The target was prophage pi2 protein 07 from Sporolactobacillus, possibly just one domain of it. The site combined a helical surface with a neighbouring loop and the C-terminal tail, and the binder was a nanobody (VHH).

Target sequence: MENVQIILNEKFLQAEVQKLIRAEMVWWHMDDLRAKTGKSQNWLKDNILYQPRFRKELETFTHFPESQGDKWCFIADKMEQFLKLHFRDIFVQEECKVRRLG

Starting nanobody: QVQLVESGGGLVQAGGSLRLSCAASGSIGYVVMEGWYRQAPGKQRELVATISMFGRTKYADSVKGRFTISRDNAKNTVYLQMNSLKPEDTAVYYCRHLFDVGDDFDTYWGQGTQVTVSS

The two are predicted to dock like this:
Amino acid sequence: MENVQIILNEKFLQAEVQKLIRAEMVWWHMDDLRAKTGKSQNWLKDNILYQPRFRKELETFTHFPESQGDKWCFIADKMEQFLKLHFRDIFVQEECKVRRLG
Amino acid sequence: QVQLVESGGGLVQAGGSLRLSCAASGSIGYVVMEGWYRQAPGKQRELVATISMFGRTKYADSVKGRFTISRDNAKNTVYLQMNSLKPEDTAVYYCRHLFDVGDDFDTYWGQGTQVTVSS
């Protein structure tokens, strides 16, 4: 009976759509970025978020915290595109951290 | 340890100008916000101006159009250009730096520099 098979396919598709919706979050926070990259918060700060060479691009889609209690926020699809585009640059180049004293 | 040294304060007549400097030394983390605050006798310390690590500025309403905050990253120095000074701008001016030190933020203050505007 086609109805039984169709019902099972609809429930499966709805579950897969819900997974895709959750995976397509509009905004990410630091925990989402950590989960998507498998990197620690400090690694992400040291190698990406505070790197001067990425600053102008990052600030178009990243909220940098500016006080205690403020949280990182990223436009999700823009950060994903950035990570894919800059993968080699992130791992190959080393530059001074922005505004470190000394 | 981080040390912040303000300079450039002094006595000036109303309508005059001063440029404050805040030189930072030491290393503790990423500098994410720099700013100037002031405290007049008998009053609480108030925000004057801030500049973020990417150059976005914010000013108290009482100083907009007269004061300009800027930064020279090569010298680790932040400036406050104060024009059209008024007697009510008389205060001790403090620089403040906010550092991202990993899982927390640390705040450092300078010792302050006196600005006196005579009428």

All structures here were modelled, so every effect on binding is a prediction, not a measurement. Residues are numbered sequentially, without an antibody scheme. Each trial was built on and compared with the incumbent, the best design up to that point.

The first trial put phenylalanine in place of Tyr30, glutamate in place of Val32 and lysine in place of Leu98. In CDR1, Tyr30 had hydrogen-bonded to target Asp46 and lain against target Tyr50 and Arg100, while Val32 also touched Tyr50. Leu98, in CDR3, had touched target Glu66. Predicted target engagement fell, and the edits were dropped. No reliable binding arrangement emerged. Losing a hydroxyl or placing a charge beside an aromatic ring could have hurt, but the edits could not be judged separately.

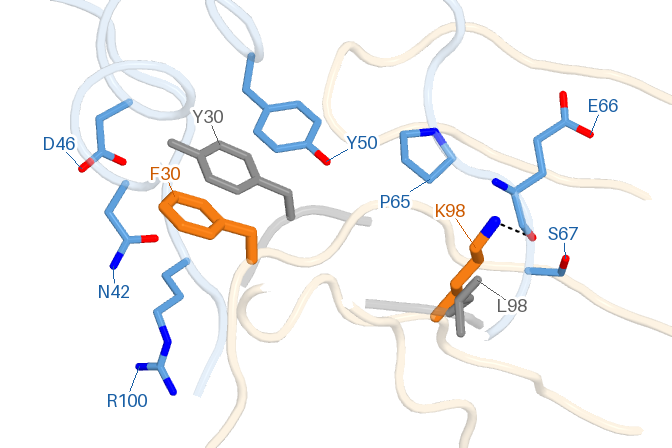
Phenylalanine in place of Tyr30 and lysine in place of Leu98 near target Asp46, Tyr50 and Glu66, with old side chains gray, new ones orange and target residues blue. Only one of the repeated predictions is pictured each time, with dashes for its possible hydrogen bonds; a bond that most other predictions lack is treated as absent in the text.

Next came isoleucine in place of Phe105, a CDR3 residue that had rested on target Pro65. Upon this edit the complex was predicted to form more readily, and the variant became the incumbent. Ile105 touched both Pro65 and Ser67 of the target, and binder Asp104 gained contact with target Gln68 and a hydrogen bond to the Gly69 backbone. The smaller side chain probably let CDR3 settle against the target loop.

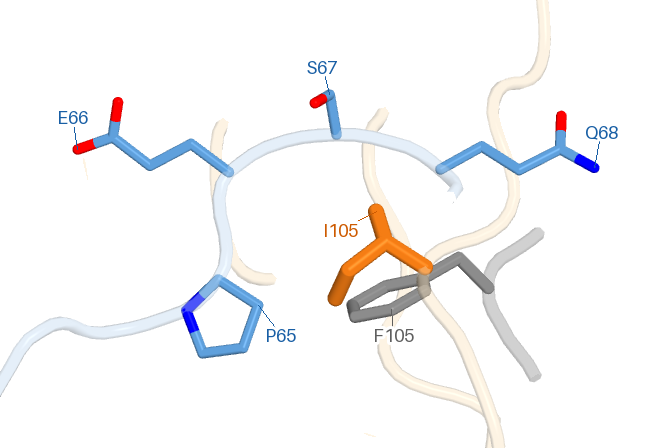
Isoleucine in place of Phe105, with target Pro65, Glu66, Ser67 and Gln68.

Asparagine was then tried in place of Leu98, which by now only grazed target Glu66. The edit likely favored complex formation and was kept. Asn98 hydrogen-bonded to the Glu66 backbone, and binder Val32 and Ile105 also came against that residue. A short amide seemed to suit an exposed backbone group that leucine could not bond with.

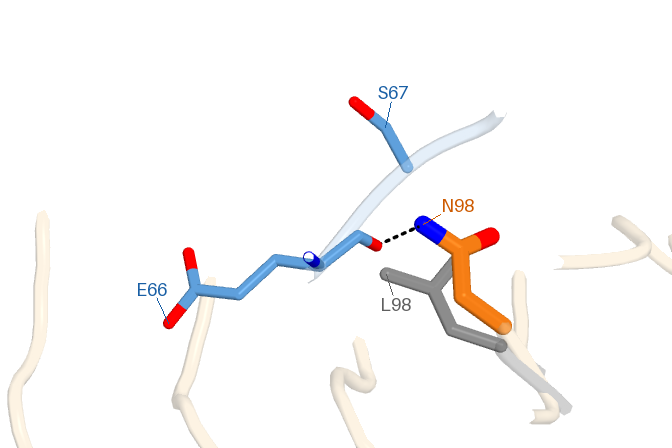
Asparagine in place of Leu98, with target Glu66 and Ser67.

The fourth trial combined glutamine in place of Tyr30, valine in place of Asp100 and histidine in place of Asp104. Tyr30 had held target Asp46, Tyr50 and Arg100. In CDR3, Asp100 had made a salt bridge to target Lys45 and a hydrogen bond to Tyr50, while Asp104 met target Gln68 and Gly69. The predicted effect was strongly unfavorable for binding, so the incumbent stayed. The variant had no dependable pose, plausibly because several polar anchors were replaced at once.

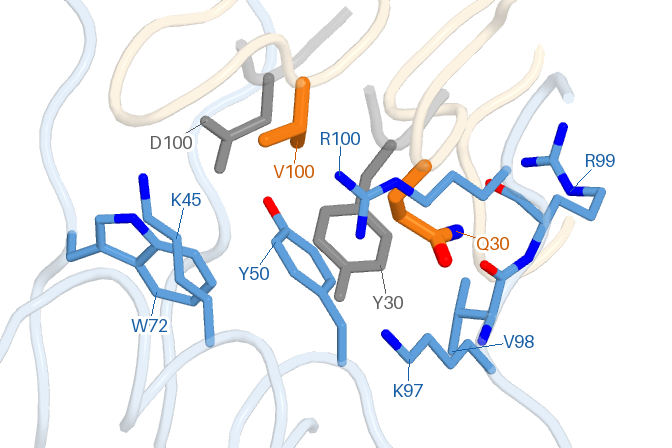
Glutamine in place of Tyr30 and valine in place of Asp100, overlaid on the earlier design's pose near target Lys45, Tyr50 and Arg100.

In CDR2, asparagine went in place of Ser52, which had scarcely reached target Glu66. Contact with the target was expected to strengthen, and the edit was carried forward. Asn52 hydrogen-bonded to Glu66, presumably helped by its longer reach. Binder Met53 gained target Phe64 and binder Arg56 gained target Glu59, although binder Asn76 and Phe99 let go of target Leu101.

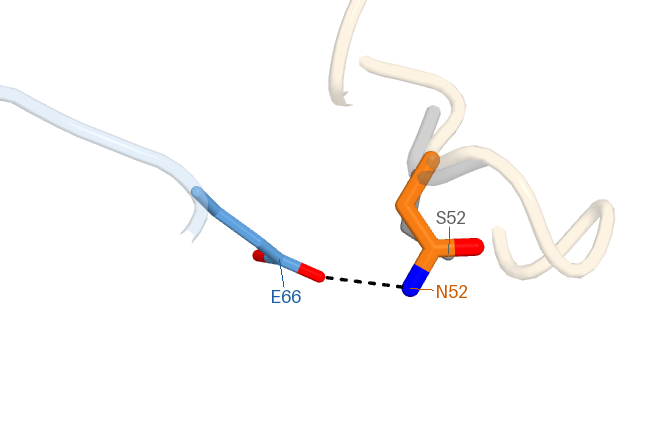
Asparagine in place of Ser52, with target Glu66.

Isoleucine in place of Val31 changed a CDR1 residue that had no consistent target contact in the incumbent. Predicted engagement was comparable, and valine was retained. Ile31 found no steady partner either, so its extra carbon apparently had nothing to pack against.

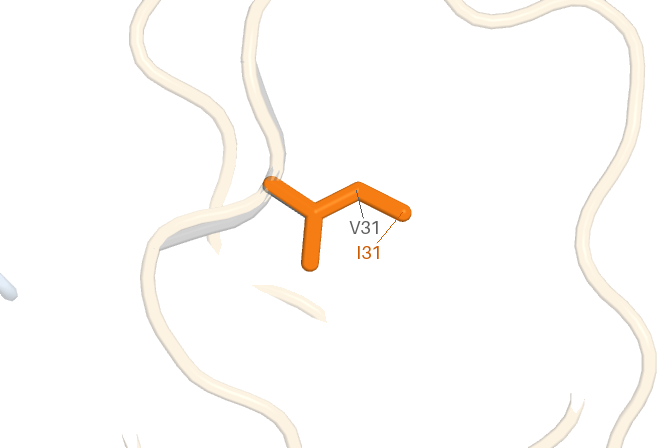
Isoleucine in place of Val31, with no target residue near enough to draw.

The seventh trial put isoleucine in place of Met53, which had lain against target Tyr50 and Phe64. The modelled complex formed about as readily, and the incumbent stood. Ile53 kept Tyr50 but lost Phe64, suggesting that either hydrophobic side chain could serve on this aromatic patch.

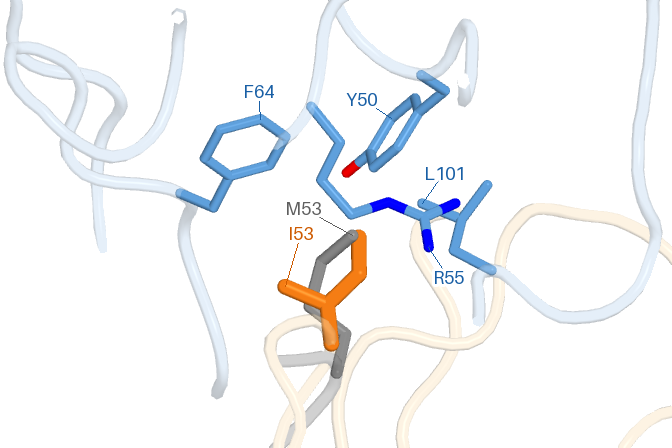
Isoleucine in place of Met53, with target Tyr50, Arg55, Phe64 and Leu101.

Glutamate was tried in place of Asp106, a CDR3 residue without a steady target partner. This likely left complex formation unaffected and was not adopted. Glu106 carried the same charge a little farther out and still made no lasting contact.

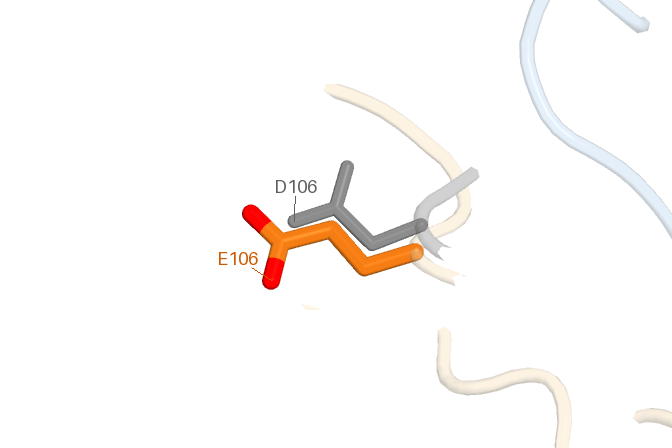
Glutamate in place of Asp106, with no target residue near enough to draw.

Tyrosine in place of Phe54 added a hydroxyl to a CDR2 ring that had packed against target Arg55, Glu59 and Phe64. The computed effect was unfavorable for binding, and phenylalanine stayed. The nanobody shifted, Tyr54 lost Glu59, and binder Arg56 lost its salt bridge to that same glutamate. There may have been no room for the hydroxyl in the original arrangement.

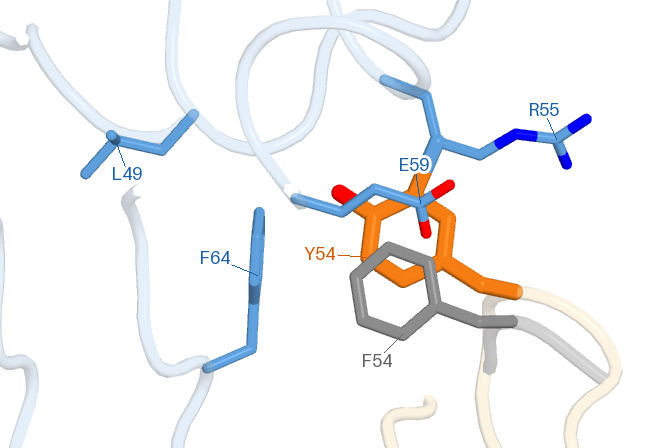
Tyrosine in place of Phe54, with target Leu49, Arg55, Glu59 and Phe64.

The tenth trial put proline in place of Asp104, which had touched target Gln68 and hydrogen-bonded to the Gly69 backbone. Contact was expected to weaken, so the edit was discarded. Pro104 made no steady contact and the pose moved. Binder Gly102 lost a backbone hydrogen bond to target Gln41, and binder Ile105 left target Glu66. New packing on the target's tail, at Val98 and Leu101, did not compensate. Proline probably both removed a polar link and constrained CDR3.

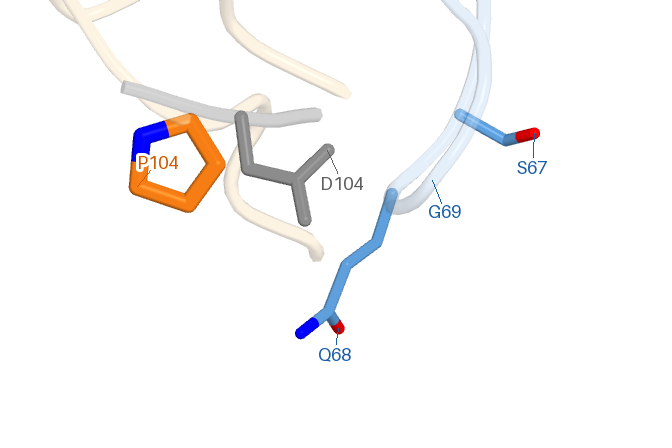
Proline in place of Asp104, with target Ser67, Gln68 and Gly69.

Leucine in place of Met33, isoleucine in place of Met53 and isoleucine in place of Phe99 were then tested together. Met33, in CDR1, had only brushed target Glu66, Met53 had touched target Tyr50 and Phe64, and Phe99, in CDR3, had no steady partner. Predicted engagement improved, and all three edits entered the incumbent. In a shifted pose, Leu33 packed against Glu66, Ile53 reached target Tyr50, Arg55, Phe64 and Leu101, and Ile99 stayed out of steady contact. Since Ile53 alone had been neutral, the gain presumably required one or both of the other edits.

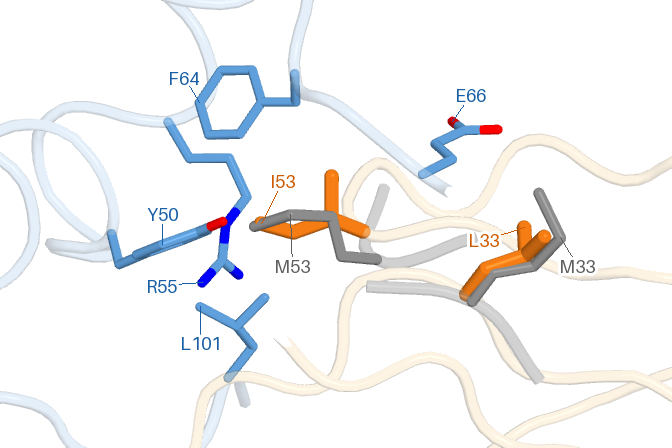
Isoleucine in place of Met53 and leucine in place of Met33, with target Tyr50, Arg55, Phe64, Glu66 and Leu101.

Arginine went in place of Gly29, a CDR1 residue that had lightly touched target Arg99 and Arg100. The complex was predicted to form about as readily, and glycine was kept. Arg29 did make a salt bridge to target Asp46, so the contacts did not explain the result. Exposed charge pairs often gain little, because both partners must give up water.

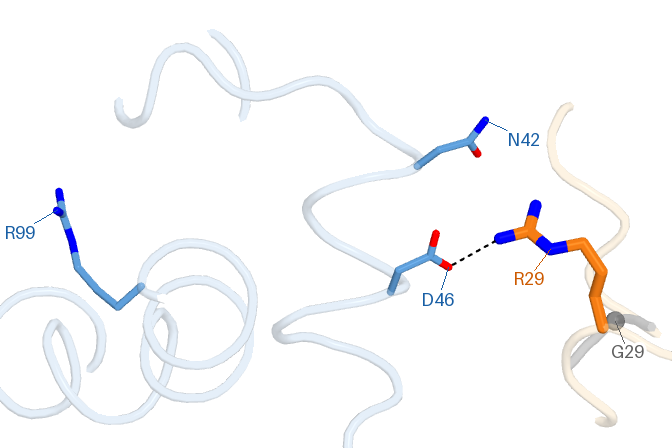
Arginine in place of Gly29, with target Asn42, Asp46 and Arg99.

Phenylalanine in place of Ile105 restored the original residue where isoleucine had been touching target Pro65, Glu66 and Ser67. This likely disfavored complex formation, and isoleucine remained. Phe105 kept those partners and added target Gln68, so touching more residues was no guarantee of a better fit. As in the second trial, the compact side chain appeared to suit this loop better.

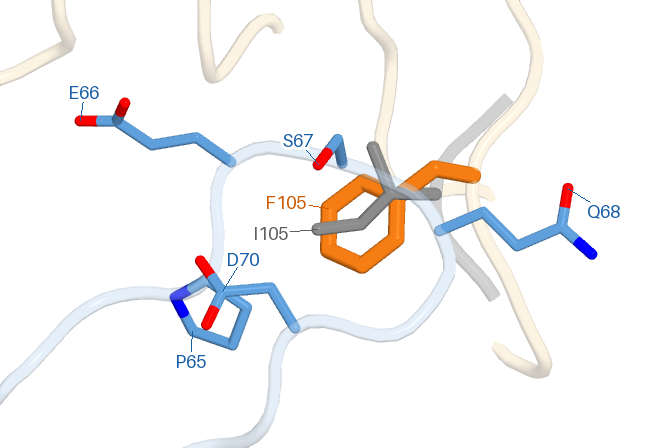
Phenylalanine in place of Ile105, with target Pro65, Glu66, Ser67 and Gln68.

Methionine was tried in place of Glu34, a CDR1 residue that had formed a salt bridge with target Arg99 in the starting design but no longer had a steady partner. The predicted effect was neutral for binding, and the edit was left out. Met34 made no lasting contact, and binder Leu33 slipped off target Glu66. The charge seemed dispensable in this pose.

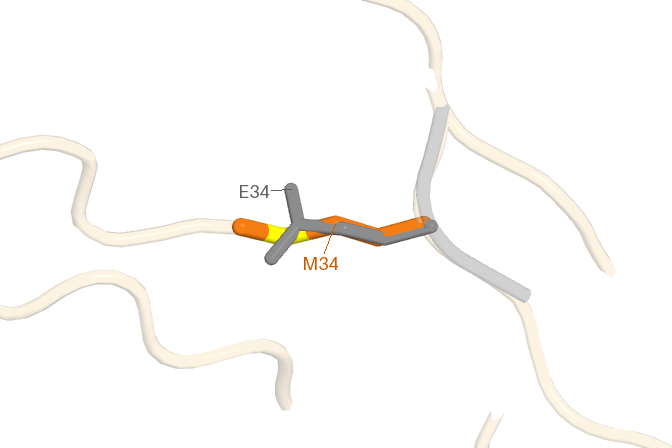
Methionine in place of Glu34, with no target residue near enough to draw.

Glutamine in place of Val101 altered a CDR3 residue with no regular target contact. Binding was expected to persist essentially unchanged, and the incumbent stayed. Gln101 also found no partner, which probably made its polarity unimportant.

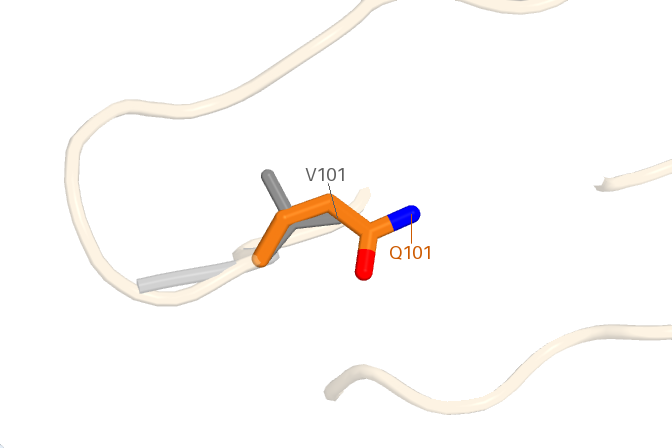
Glutamine in place of Val101, with no target residue near enough to draw.

The sixteenth trial put valine in place of Tyr30, serine in place of Asp100 and serine in place of Asp103. Tyr30 had hydrogen-bonded to target Asp46 and touched target Tyr50, Arg99 and Leu101. Asp100 had bonded to target Lys45 and Tyr50, while Asp103, also in CDR3, just grazed target Gln41. Predicted engagement dropped sharply, and the edits were rejected. Val30 touched target Tyr50 and Arg100 but could not bond to Asp46. Ser100 traded the Lys45 salt bridge for a hydrogen bond and lost the bond to Tyr50. Ser103 made only glancing contacts, and binder Gly102 lost its bond to target Gln41. The combined loss of polar links was the likely cause.

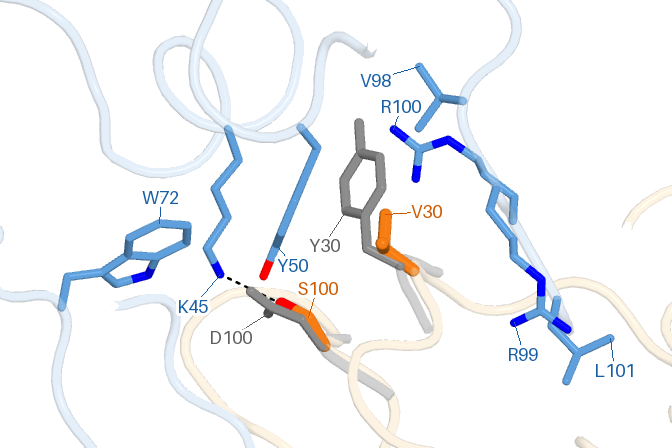
Valine in place of Tyr30 and serine in place of Asp100, with target Lys45, Tyr50, Arg99, Arg100 and Leu101.

The best design overall came from the eleventh trial and carried Leu33, Asn52, Ile53, Asn98, Ile99 and Ile105. It was predicted to bind far better than the start, though its modelled interface was only moderately certain.

Final nanobody: QVQLVESGGGLVQAGGSLRLSCAASGSIGYVVLEGWYRQAPGKQRELVATINIFGRTKYADSVKGRFTISRDNAKNTVYLQMNSLKPEDTAVYYCRHNIDVGDDIDTYWGQGTQVTVSS

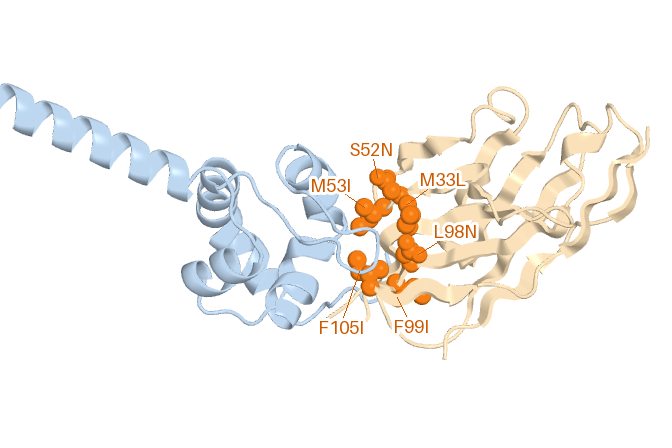
The whole final complex, with the target pale blue, the binder pale orange and side chains that differ from the start as orange spheres.

For this target, the predictions favored short amides at binder positions 52 and 98 to hydrogen-bond with target Glu66, and isoleucine over phenylalanine at 105 against the loop around target Pro65. They favored a hydrophobic side chain at 53 on target Tyr50 and Phe64, with binder Phe54 beside it and binder Arg56 paired with target Glu59. Binder Tyr30 and Asp100 appeared to anchor the patch formed by target Lys45, Asp46 and Tyr50. Every variant replacing either fared worse, though neither was changed alone.

The predictions argued against tyrosine at binder position 54, proline at 104 and removing several polar anchors together. The single edits tried at 29, 31, 34, 101 and 106 brought no predicted gain, even when one added a salt bridge.